The target is the acyl-coenzyme A thioesterase THEM4 from an Aquificota bacterium.

Target sequence: MAEPLPSYRGCFGCGRDNPIGVALRLELDGEKVRALFVPKKVYAGFEGVIHGGIVCTLLDEAMWWAIAAQERKCTVTADMKVQFHRPVITGESYTVEGWVKDHPRSRIYVAVARVLDQEGRVCAQSEARFIVLPEREWKRFLEGLTDPSFFLQEDGK

Starting minibinder: DRRVGTYESRRMRVIVTRDRRGDYVVTAYDRNGRRIARRPVRPRPSEYNTPERRLYVSRDESVSLIAHARGRMTVLLLEPNGRLRIFRLR

Computed backbone of the complex, before any changes:
Amino acid sequence: MAEPLPSYRGCFGCGRDNPIGVALRLELDGEKVRALFVPKKVYAGFEGVIHGGIVCTLLDEAMWWAIAAQERKCTVTADMKVQFHRPVITGESYTVEGWVKDHPRSRIYVAVARVLDQEGRVCAQSEARFIVLPEREWKRFLEGLTDPSFFLQEDGK
Amino acid sequence: DRRVGTYESRRMRVIVTRDRRGDYVVTAYDRNGRRIARRPVRPRPSEYNTPERRLYVSRDESVSLIAHARGRMTVLLLEPNGRLRIFRLR
């Protein structure tokens, strides 16, 4: 059973208040985050094919939320390696998914993501390193979330 | 000062009041009743504000108040040791 994840209101990837954003609606399903995505014509690089940078946005967003959902940590992307295998076509339906691959150091997570077509073929995939921010820096992110309690446990009663 | 929201647990009490100017003030007390924070919070100009959700922040940015529709409030408190706390007030 998939659970909806919160969104950062102005985010280009998941934000509901960004008028030019992708508005990705990620859900947690087991250890993976997942969303359906139908690319709009305005994301095109070549006619009918979305810009590779938009694909990178999908991948980065899925990886970031995979870490957030599994670990409840706010992070920043430190690096990102992307492989493009198949074009992503405007108007067609895709699945974007991401999950945590490794936690090599206390403040470093490695996550992976991919974009799948309706036949389950990998159109793009990524691996990236994320650095955990100090909690003092989380506050600004949480101010813009739809559910700021997602990252923080309320004090016990 | 008029109280508009409270949170209370064994470890902490957080109170939101309106001062004489009508501004929100967030006050936090530890388990011994000692005041550990008192911060006026002011509206932050933000694209995140809606009719259902408004953000207020203290001058030193250690306290954020998110005022929801129907009077619900969320407080984010950054403690001096760098730990971030969240409170849902009634």
């Amino acid at each position: 059973m998939a659970e909806p994840l919160p969104s950062y209101r102005g985010c280009f990837g998941c934000g509901r208040d960004n008028p030019i954003g992708v508005a990705l609606r990620l859900e947690l399903d087991g250890e993976k985050v997942r969303a359906l995505f139908v690319p709009k014509k305005v994301y095109a690089g070549f006619e009918g094919v979305i810009h590779g940078g938009i694909v990178c946005t999908l991948l980065d967003e899925a990886m970031w939320w995979a870490i957030a959902a599994q670990e409840r940590k706010c992070t920043v992307t430190a690096d990102m390696k992307v492989q493009f295998h198949r074009p992503v076509i405007t108007g067609e339906s895709y699945t974007v998914e991401g999950w945590v691959k490794d936690h090599p150091r206390s403040r470093i997570y490695v996550a992976v993501a991919r974009v799948l077509d309706q036949e389950g073929r990998v159109c793009a995939q990524s691996e990236a390193r994320f650095i955990v921010l100090p909690e003092r820096e989380w506050k600004r992110f949480l101010e813009g979330l739809t559910d700021p309690s997602f990252f923080l446990q309320e004090d016990g009663k | 000062d008029r109280r508009v929201g409270t949170y209370e647990s064994r470890r902490m009490r957080v109170i939101v009041t309106r001062d004489r100017r009508g501004d929100y003030v967030v006050t936090a007390y530890d388990r011994n009743g000692r005041r550990i924070a008192r911060r006026p919070v002011r509206p932050r100009p933000s694209e995140y504000n809606t009719p259902e959700r408004r953000l207020y922040v203290s001058r030193d940015e250690s306290v954020s108040l998110i005022a929801h529709a129907r009077g619900r409030m969320t407080v984010l408190l950054l403690e001096p040791n760098g730990r971030l706390r969240i409170f849902r007030l009634r």

Nothing here was measured: every structure and every effect on binding is a model's prediction.

Problem: Binder Arg11, in a loop, grazes target Asp155. What does p.Arg11Thr do to the starting design?

Solution: The mutation is predicted to be neutral, so the start remains the incumbent. Threonine also brushes Asp155, while binder Tyr7 stops packing against it. The arginine's charge seems to contribute little.

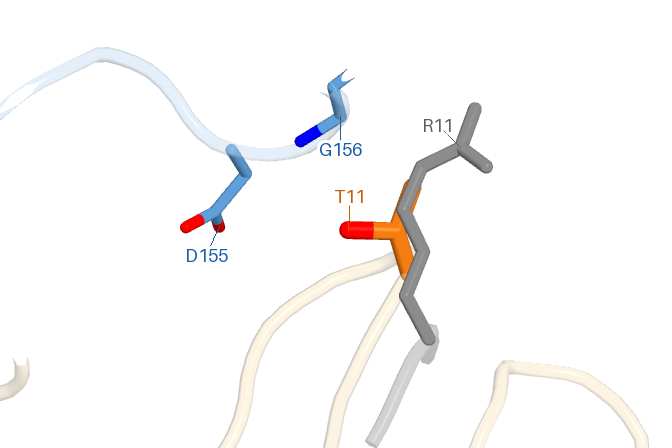
The site of p.Arg11Thr, with the old side chain gray, the new one orange, and target Asp155 and Gly156 blue. Here and below, any dashes link polar atoms that lie close in one sampled model; some don't hold up in repeat predictions, and the text doesn't count them.

Problem: On binder strand 8, Arg83 lightly touches target Glu135, and Phe87 skims target Glu154 and Asp155. How does p.Arg83Gln+p.Phe87His fare?

Solution: It is predicted to be severely damaging and is discarded. The model cannot place the binder reliably. Such faint original contacts do not explain this, and neither mutation can be singled out.

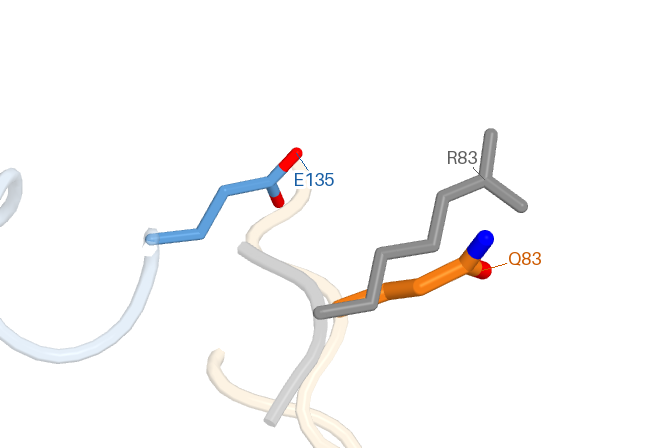
A view of p.Arg83Gln and target Glu135, overlaid on the incumbent's pose.

Problem: Binder Leu76, on strand 7, rests against target Leu142. What follows from p.Leu76Trp?

Solution: Predicted affinity falls steeply, and leucine stays. No dependable binding arrangement emerges, perhaps because tryptophan's double ring fits poorly against this target helix.

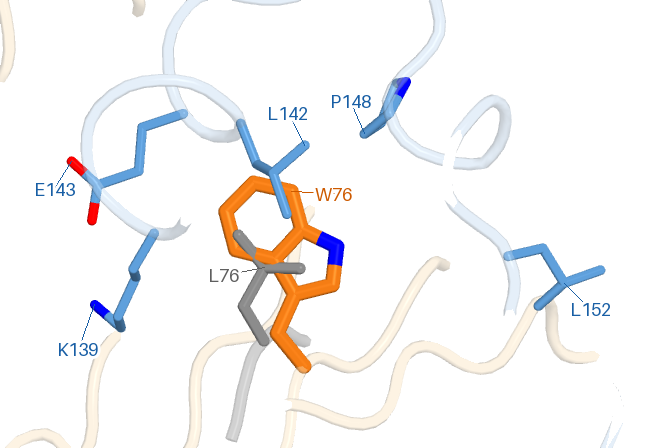
The site of p.Leu76Trp among target Lys139, Leu142, Glu143, Pro148 and Leu152.

Problem: Binder Leu55, on strand 5, packs against target Glu143, while Val63, on strand 6, just reaches target Lys139. What is the effect of p.Leu55Arg+p.Val63Gln?

Solution: The pair is expected to reduce affinity and is dropped. Arg55 keeps the packing and adds a hydrogen bond to the Glu143 backbone, and Gln63 still grazes Lys139. The contacts leave the loss unexplained, and either mutation could be responsible.

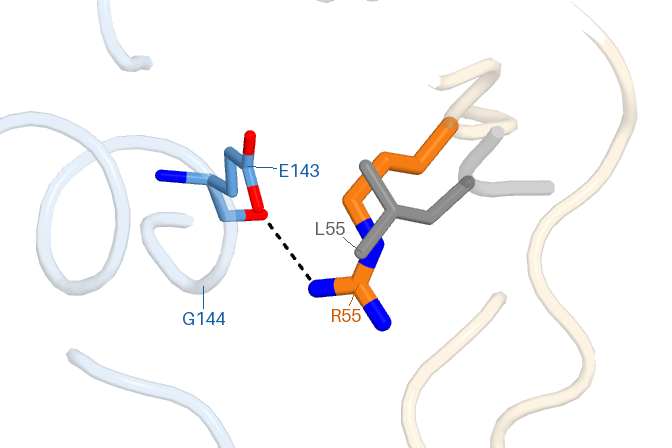
A close-up of p.Leu55Arg with target Glu143 and Gly144.

Problem: Binder Arg88, on strand 8, forms a salt bridge with target Asp147, a hydrogen bond with target Ser149 and a backbone hydrogen bond with target Glu154. How does p.Arg88Leu compare?

Solution: It is predicted to be strongly deleterious and is rejected. The binder's placement becomes uncertain. Leucine's side chain has neither charge nor hydrogen-bond donors, so it probably cannot hold this polar target loop.

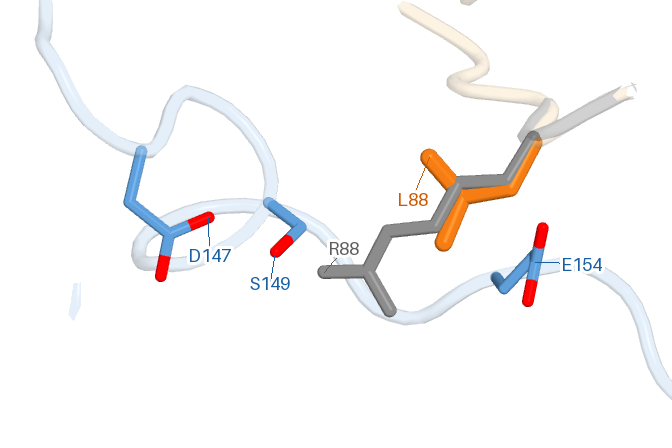
An overlay of p.Arg88Leu on the incumbent's pose, with target Asp147, Ser149 and Glu154.

Problem: Binder Arg70, in a loop, has no lasting target contact, and Phe87 skims target Glu154 and Asp155. What happens with p.Arg70Asp+p.Phe87Tyr?

Solution: The variant is predicted to be tolerated, without displacing the incumbent. Asp70 stays clear, and Tyr87 brushes target Leu152, which binder Arg88 now packs against. Binder Tyr7 shifts to target Gly156, and binder Ser9 loses its bond to Asp155. These gains and losses may cancel.

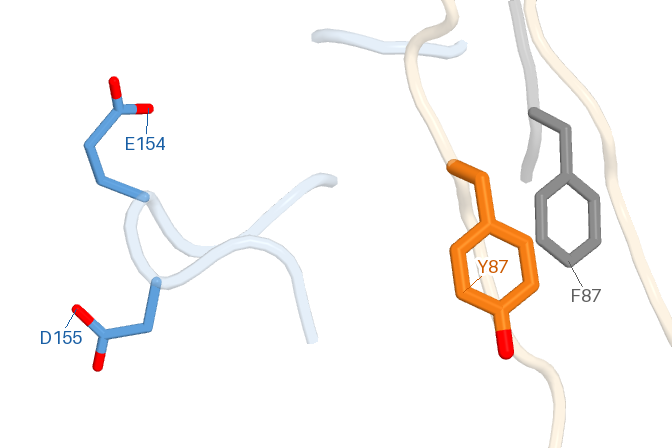
A view of p.Phe87Tyr beside target Glu154 and Asp155.

Problem: Binder Glu8, on strand 1, makes no steady target contact, whereas Leu76 meets target Leu142. Where does p.Glu8Arg+p.Leu76Val land?

Solution: It comes out behind in the prediction and is set aside. Arg8 remains unengaged, and Val76 packs on target Lys139 instead. Binder Arg83 gains a salt bridge to target Glu135, while binder Tyr7 leaves target Asp155. Losing the hydrophobic contact with Leu142 may matter, though the mutations are not separated here.

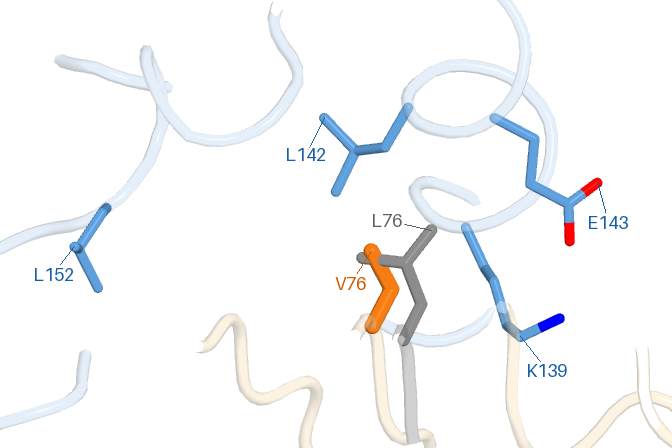
The site of p.Leu76Val with target Lys139, Leu142, Glu143 and Leu152.

Problem: Binder Leu55 lies against target Glu143. What does p.Leu55Phe bring?

Solution: Predicted affinity falls, so leucine is retained. The ring still packs on Glu143, but binder Arg53 loses its bond to that residue's backbone, while binder Arg11 gains a salt bridge to target Asp155. Both replacements tried at position 55 are larger than leucine, suggesting limited room.

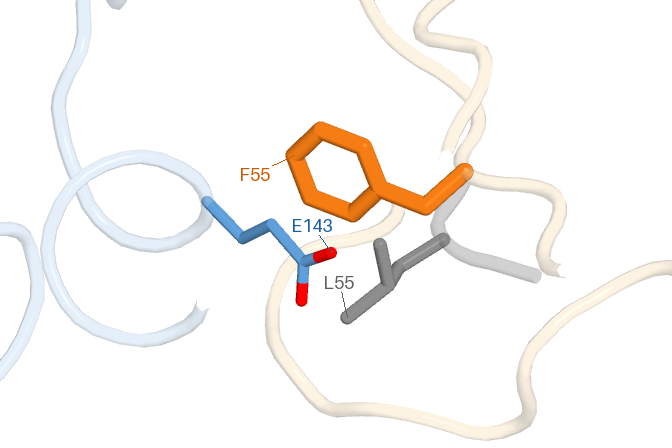
A close-up of p.Leu55Phe and target Glu143.

Problem: In the binder's loops, Tyr48 packs on target Arg9 and Gly10, and Ser62 grazes target Lys139. What comes of p.Tyr48Met+p.Ser62Asp?

Solution: The pair is predicted to be neutral and is not adopted. Met48 packs on Arg9 and target Glu143 and forms a backbone hydrogen bond with Arg9, plausibly standing in for the ring. Asp62 makes no salt bridge with Lys139, and binder Tyr7 slips off target Asp155.

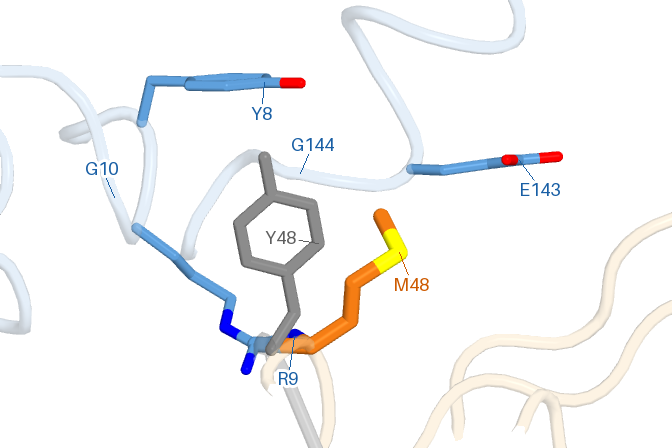
A view of p.Tyr48Met with target Tyr8, Arg9, Gly10, Glu143 and Gly144.

Problem: Binder Leu76 contacts target Leu142, and Phe87 lightly touches target Glu154 and Asp155. How does p.Leu76Phe+p.Phe87Leu perform?

Solution: It is expected to reduce affinity sharply and is abandoned. The model finds no trustworthy complex. As with tryptophan, a ring at position 76 may fit badly, although Leu87 could share the blame.

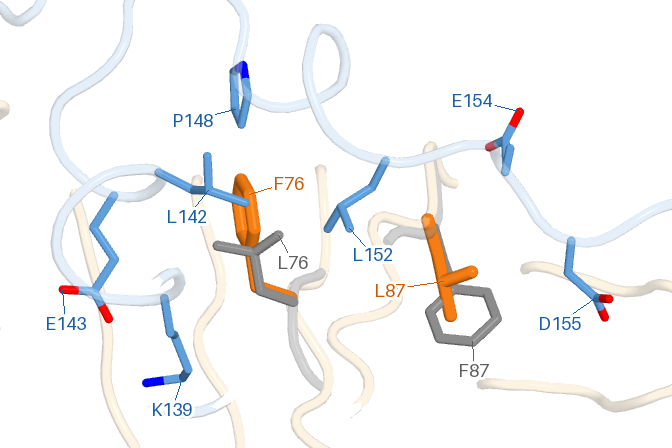
An overlay of p.Leu76Phe+p.Phe87Leu on the incumbent's pose, with target Lys139, Leu142, Glu143, Pro148, Leu152, Glu154 and Asp155.

Problem: Binder Arg53, on strand 5, hydrogen-bonds to the backbone of target Glu143 and Leu145 and lies near the like charge of target Arg9. What does p.Arg53Gln do?

Solution: It is predicted to be advantageous and becomes the incumbent. Glutamine keeps only the Leu145 bond. Binder His68 now packs on target Pro148, while binder Ser9 releases target Asp155. The neutral amide probably relieves charge repulsion while still donating a hydrogen bond.

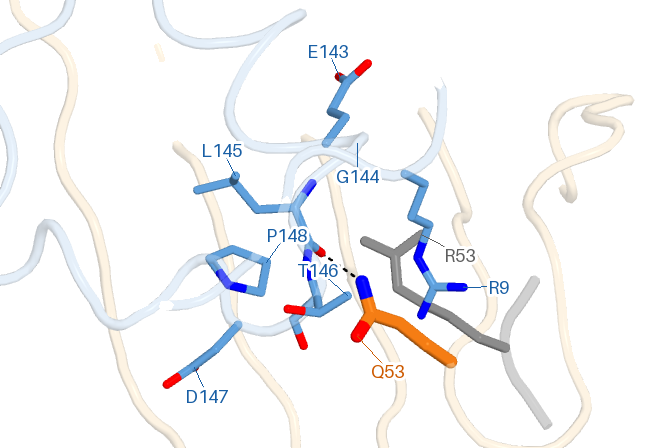
The site of p.Arg53Gln with target Arg9 and the stretch from Glu143 to Pro148.

Problem: In the incumbent, binder Leu76 packs on both target Lys139 and Leu142. What is the result of p.Leu76Val alone?

Solution: The mutation is predicted to be highly damaging, and leucine stays. Valine touches the same residues, so the contacts offer no explanation. With larger and smaller replacements all faring poorly, the site appears to need leucine's particular shape.

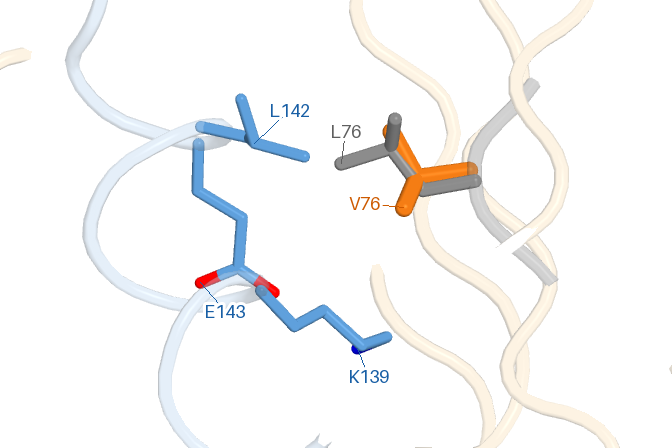
A close-up of p.Leu76Val with target Lys139, Leu142 and Glu143.

Problem: Binder Glu52, in a loop, has no regular target contact, while His68, on strand 6, packs on target Pro148. How does p.Glu52Asp+p.His68Leu fare?

Solution: Predicted affinity rises, and both mutations are carried forward. Asp52 remains unengaged, and Leu68 keeps the proline contact. Binder Thr74 now packs on Pro148 and target Ser149, binder Ile86 also packs on Ser149, and binder Arg44 no longer sits near the like-charged target Arg140. Leucine may suit proline's nonpolar ring better, but the credit belongs to the pair.

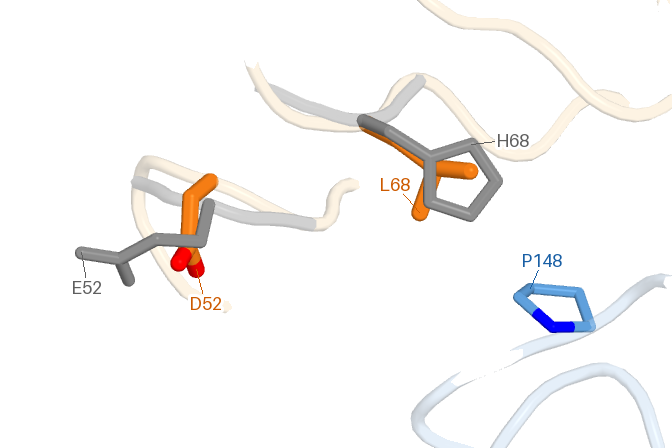
A view of p.Glu52Asp+p.His68Leu with target Pro148.

Problem: On binder strand 7, Thr74 rests on target Pro148 and Ser149, and Glu79 has no steady target partner. What follows from p.Thr74Val+p.Glu79Asp?

Solution: The variant is predicted to be beneficial and takes over as incumbent. Val74 keeps both contacts, and Asp79 gains none. Binder Tyr7, Leu78 and Arg88 add packing on target Asp155, Lys139 and Ser149, respectively. Exchanging threonine's hydroxyl for a methyl plausibly suits the proline, though Asp79 may contribute.

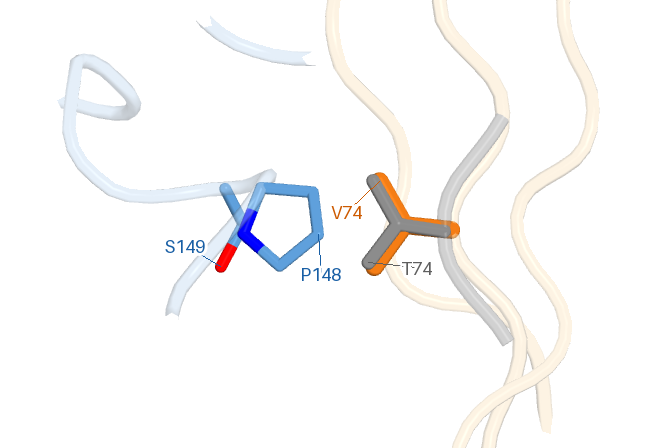
The site of p.Thr74Val beside target Pro148 and Ser149.

Problem: Binder Gln53 now hydrogen-bonds to target Arg9 and the target Leu145 backbone. What happens with p.Gln53Glu?

Solution: Predicted affinity falls sharply, so glutamine is kept. Glutamate forms a salt bridge with Arg9 but loses the Leu145 bond. Binder Val74, Ile86 and Arg88 stop packing on target Ser149, while binder Tyr48 picks up target Asp17. Unlike arginine and glutamine, glutamate cannot donate a hydrogen bond to a backbone carbonyl, which seems to matter more than pairing charges.

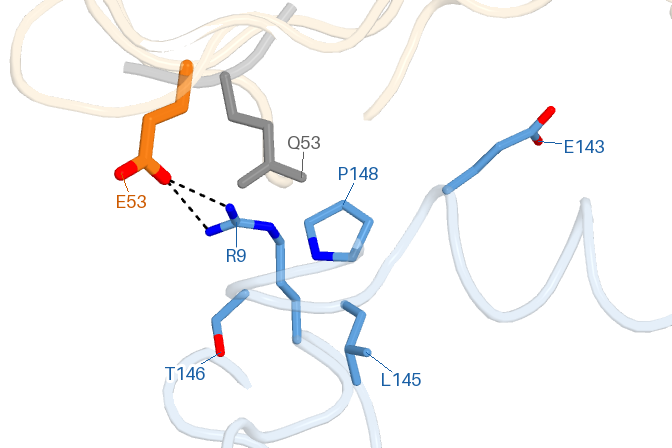
A close-up of p.Gln53Glu with target Arg9, Glu143, Leu145, Thr146 and Pro148.

Problem: Binder Tyr48 hydrogen-bonds to target Tyr8 and packs on target Tyr8, Arg9 and Gly144, while binder Val74 covers target Pro148 and Ser149. Where does p.Tyr48Phe+p.Val74Gln land?

Solution: It comes out far behind in the prediction, and the incumbent stands. Phe48 lacks the hydrogen bond and packs on target Arg9 and Gly10, while Gln74 keeps only Pro148. Binder Leu68 leaves Pro148, Leu78 leaves target Lys139, and Leu84 trades target Glu135 for Leu152. Polar glutamine may disturb the nonpolar cluster. The missing hydroxyl could also matter, although methionine was tolerated at position 48 in an earlier pair.

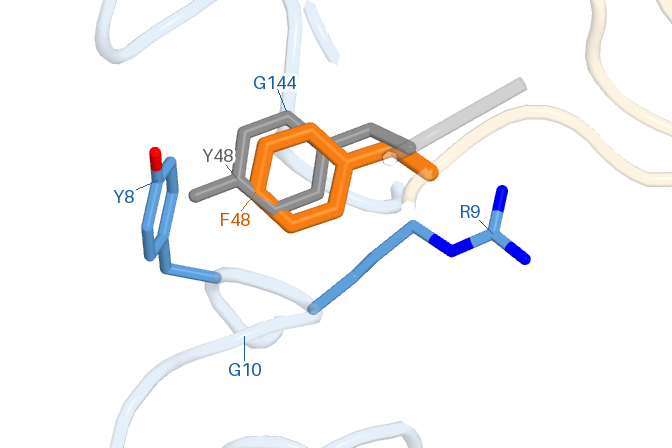
A view of p.Tyr48Phe with target Tyr8, Arg9, Gly10 and Gly144.

The best design carries p.Glu52Asp+p.Arg53Gln+p.His68Leu+p.Thr74Val+p.Glu79Asp. It comes out far ahead of the start in the prediction, with a confidently modelled interface.

Final sequence: DRRVGTYESRRMRVIVTRDRRGDYVVTAYDRNGRRIARRPVRPRPSEYNTPDQRLYVSRDESVSLIALARGRMVVLLLDPNGRLRIFRLR

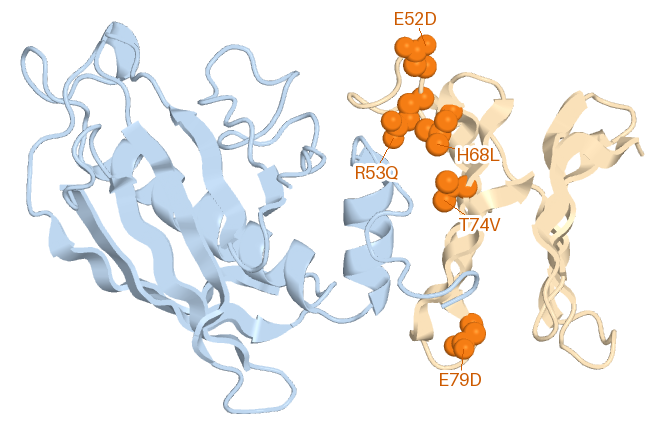
The final complex, with the target pale blue, the binder pale orange, and side chains that differ from the start as orange spheres.

Against this target, the predictions favor a binder sheet of moderately sized nonpolar side chains. Binder Leu55, Leu76, Leu78 and Leu84 cover the target helix from Glu135 to Glu143, while binder Ile66, Leu68, Val74 and Ile86 meet the target loop from Pro148 to Leu152.

Around that packing, they favor well-placed hydrogen bonds: a neutral donor such as binder Gln53 for the target Leu145 backbone, and binder Arg88 for target Ser149. Binder Ser64 bonds to target Lys139 and Glu143, and binder Tyr48 to target Tyr8, though neither was changed alone.

The predictions disfavor rings or valine at binder position 76, extra bulk at 55, charge at 53 (especially negative), leucine at 88 and, less certainly, glutamine at 74. A new salt bridge alone does not ensure higher predicted affinity.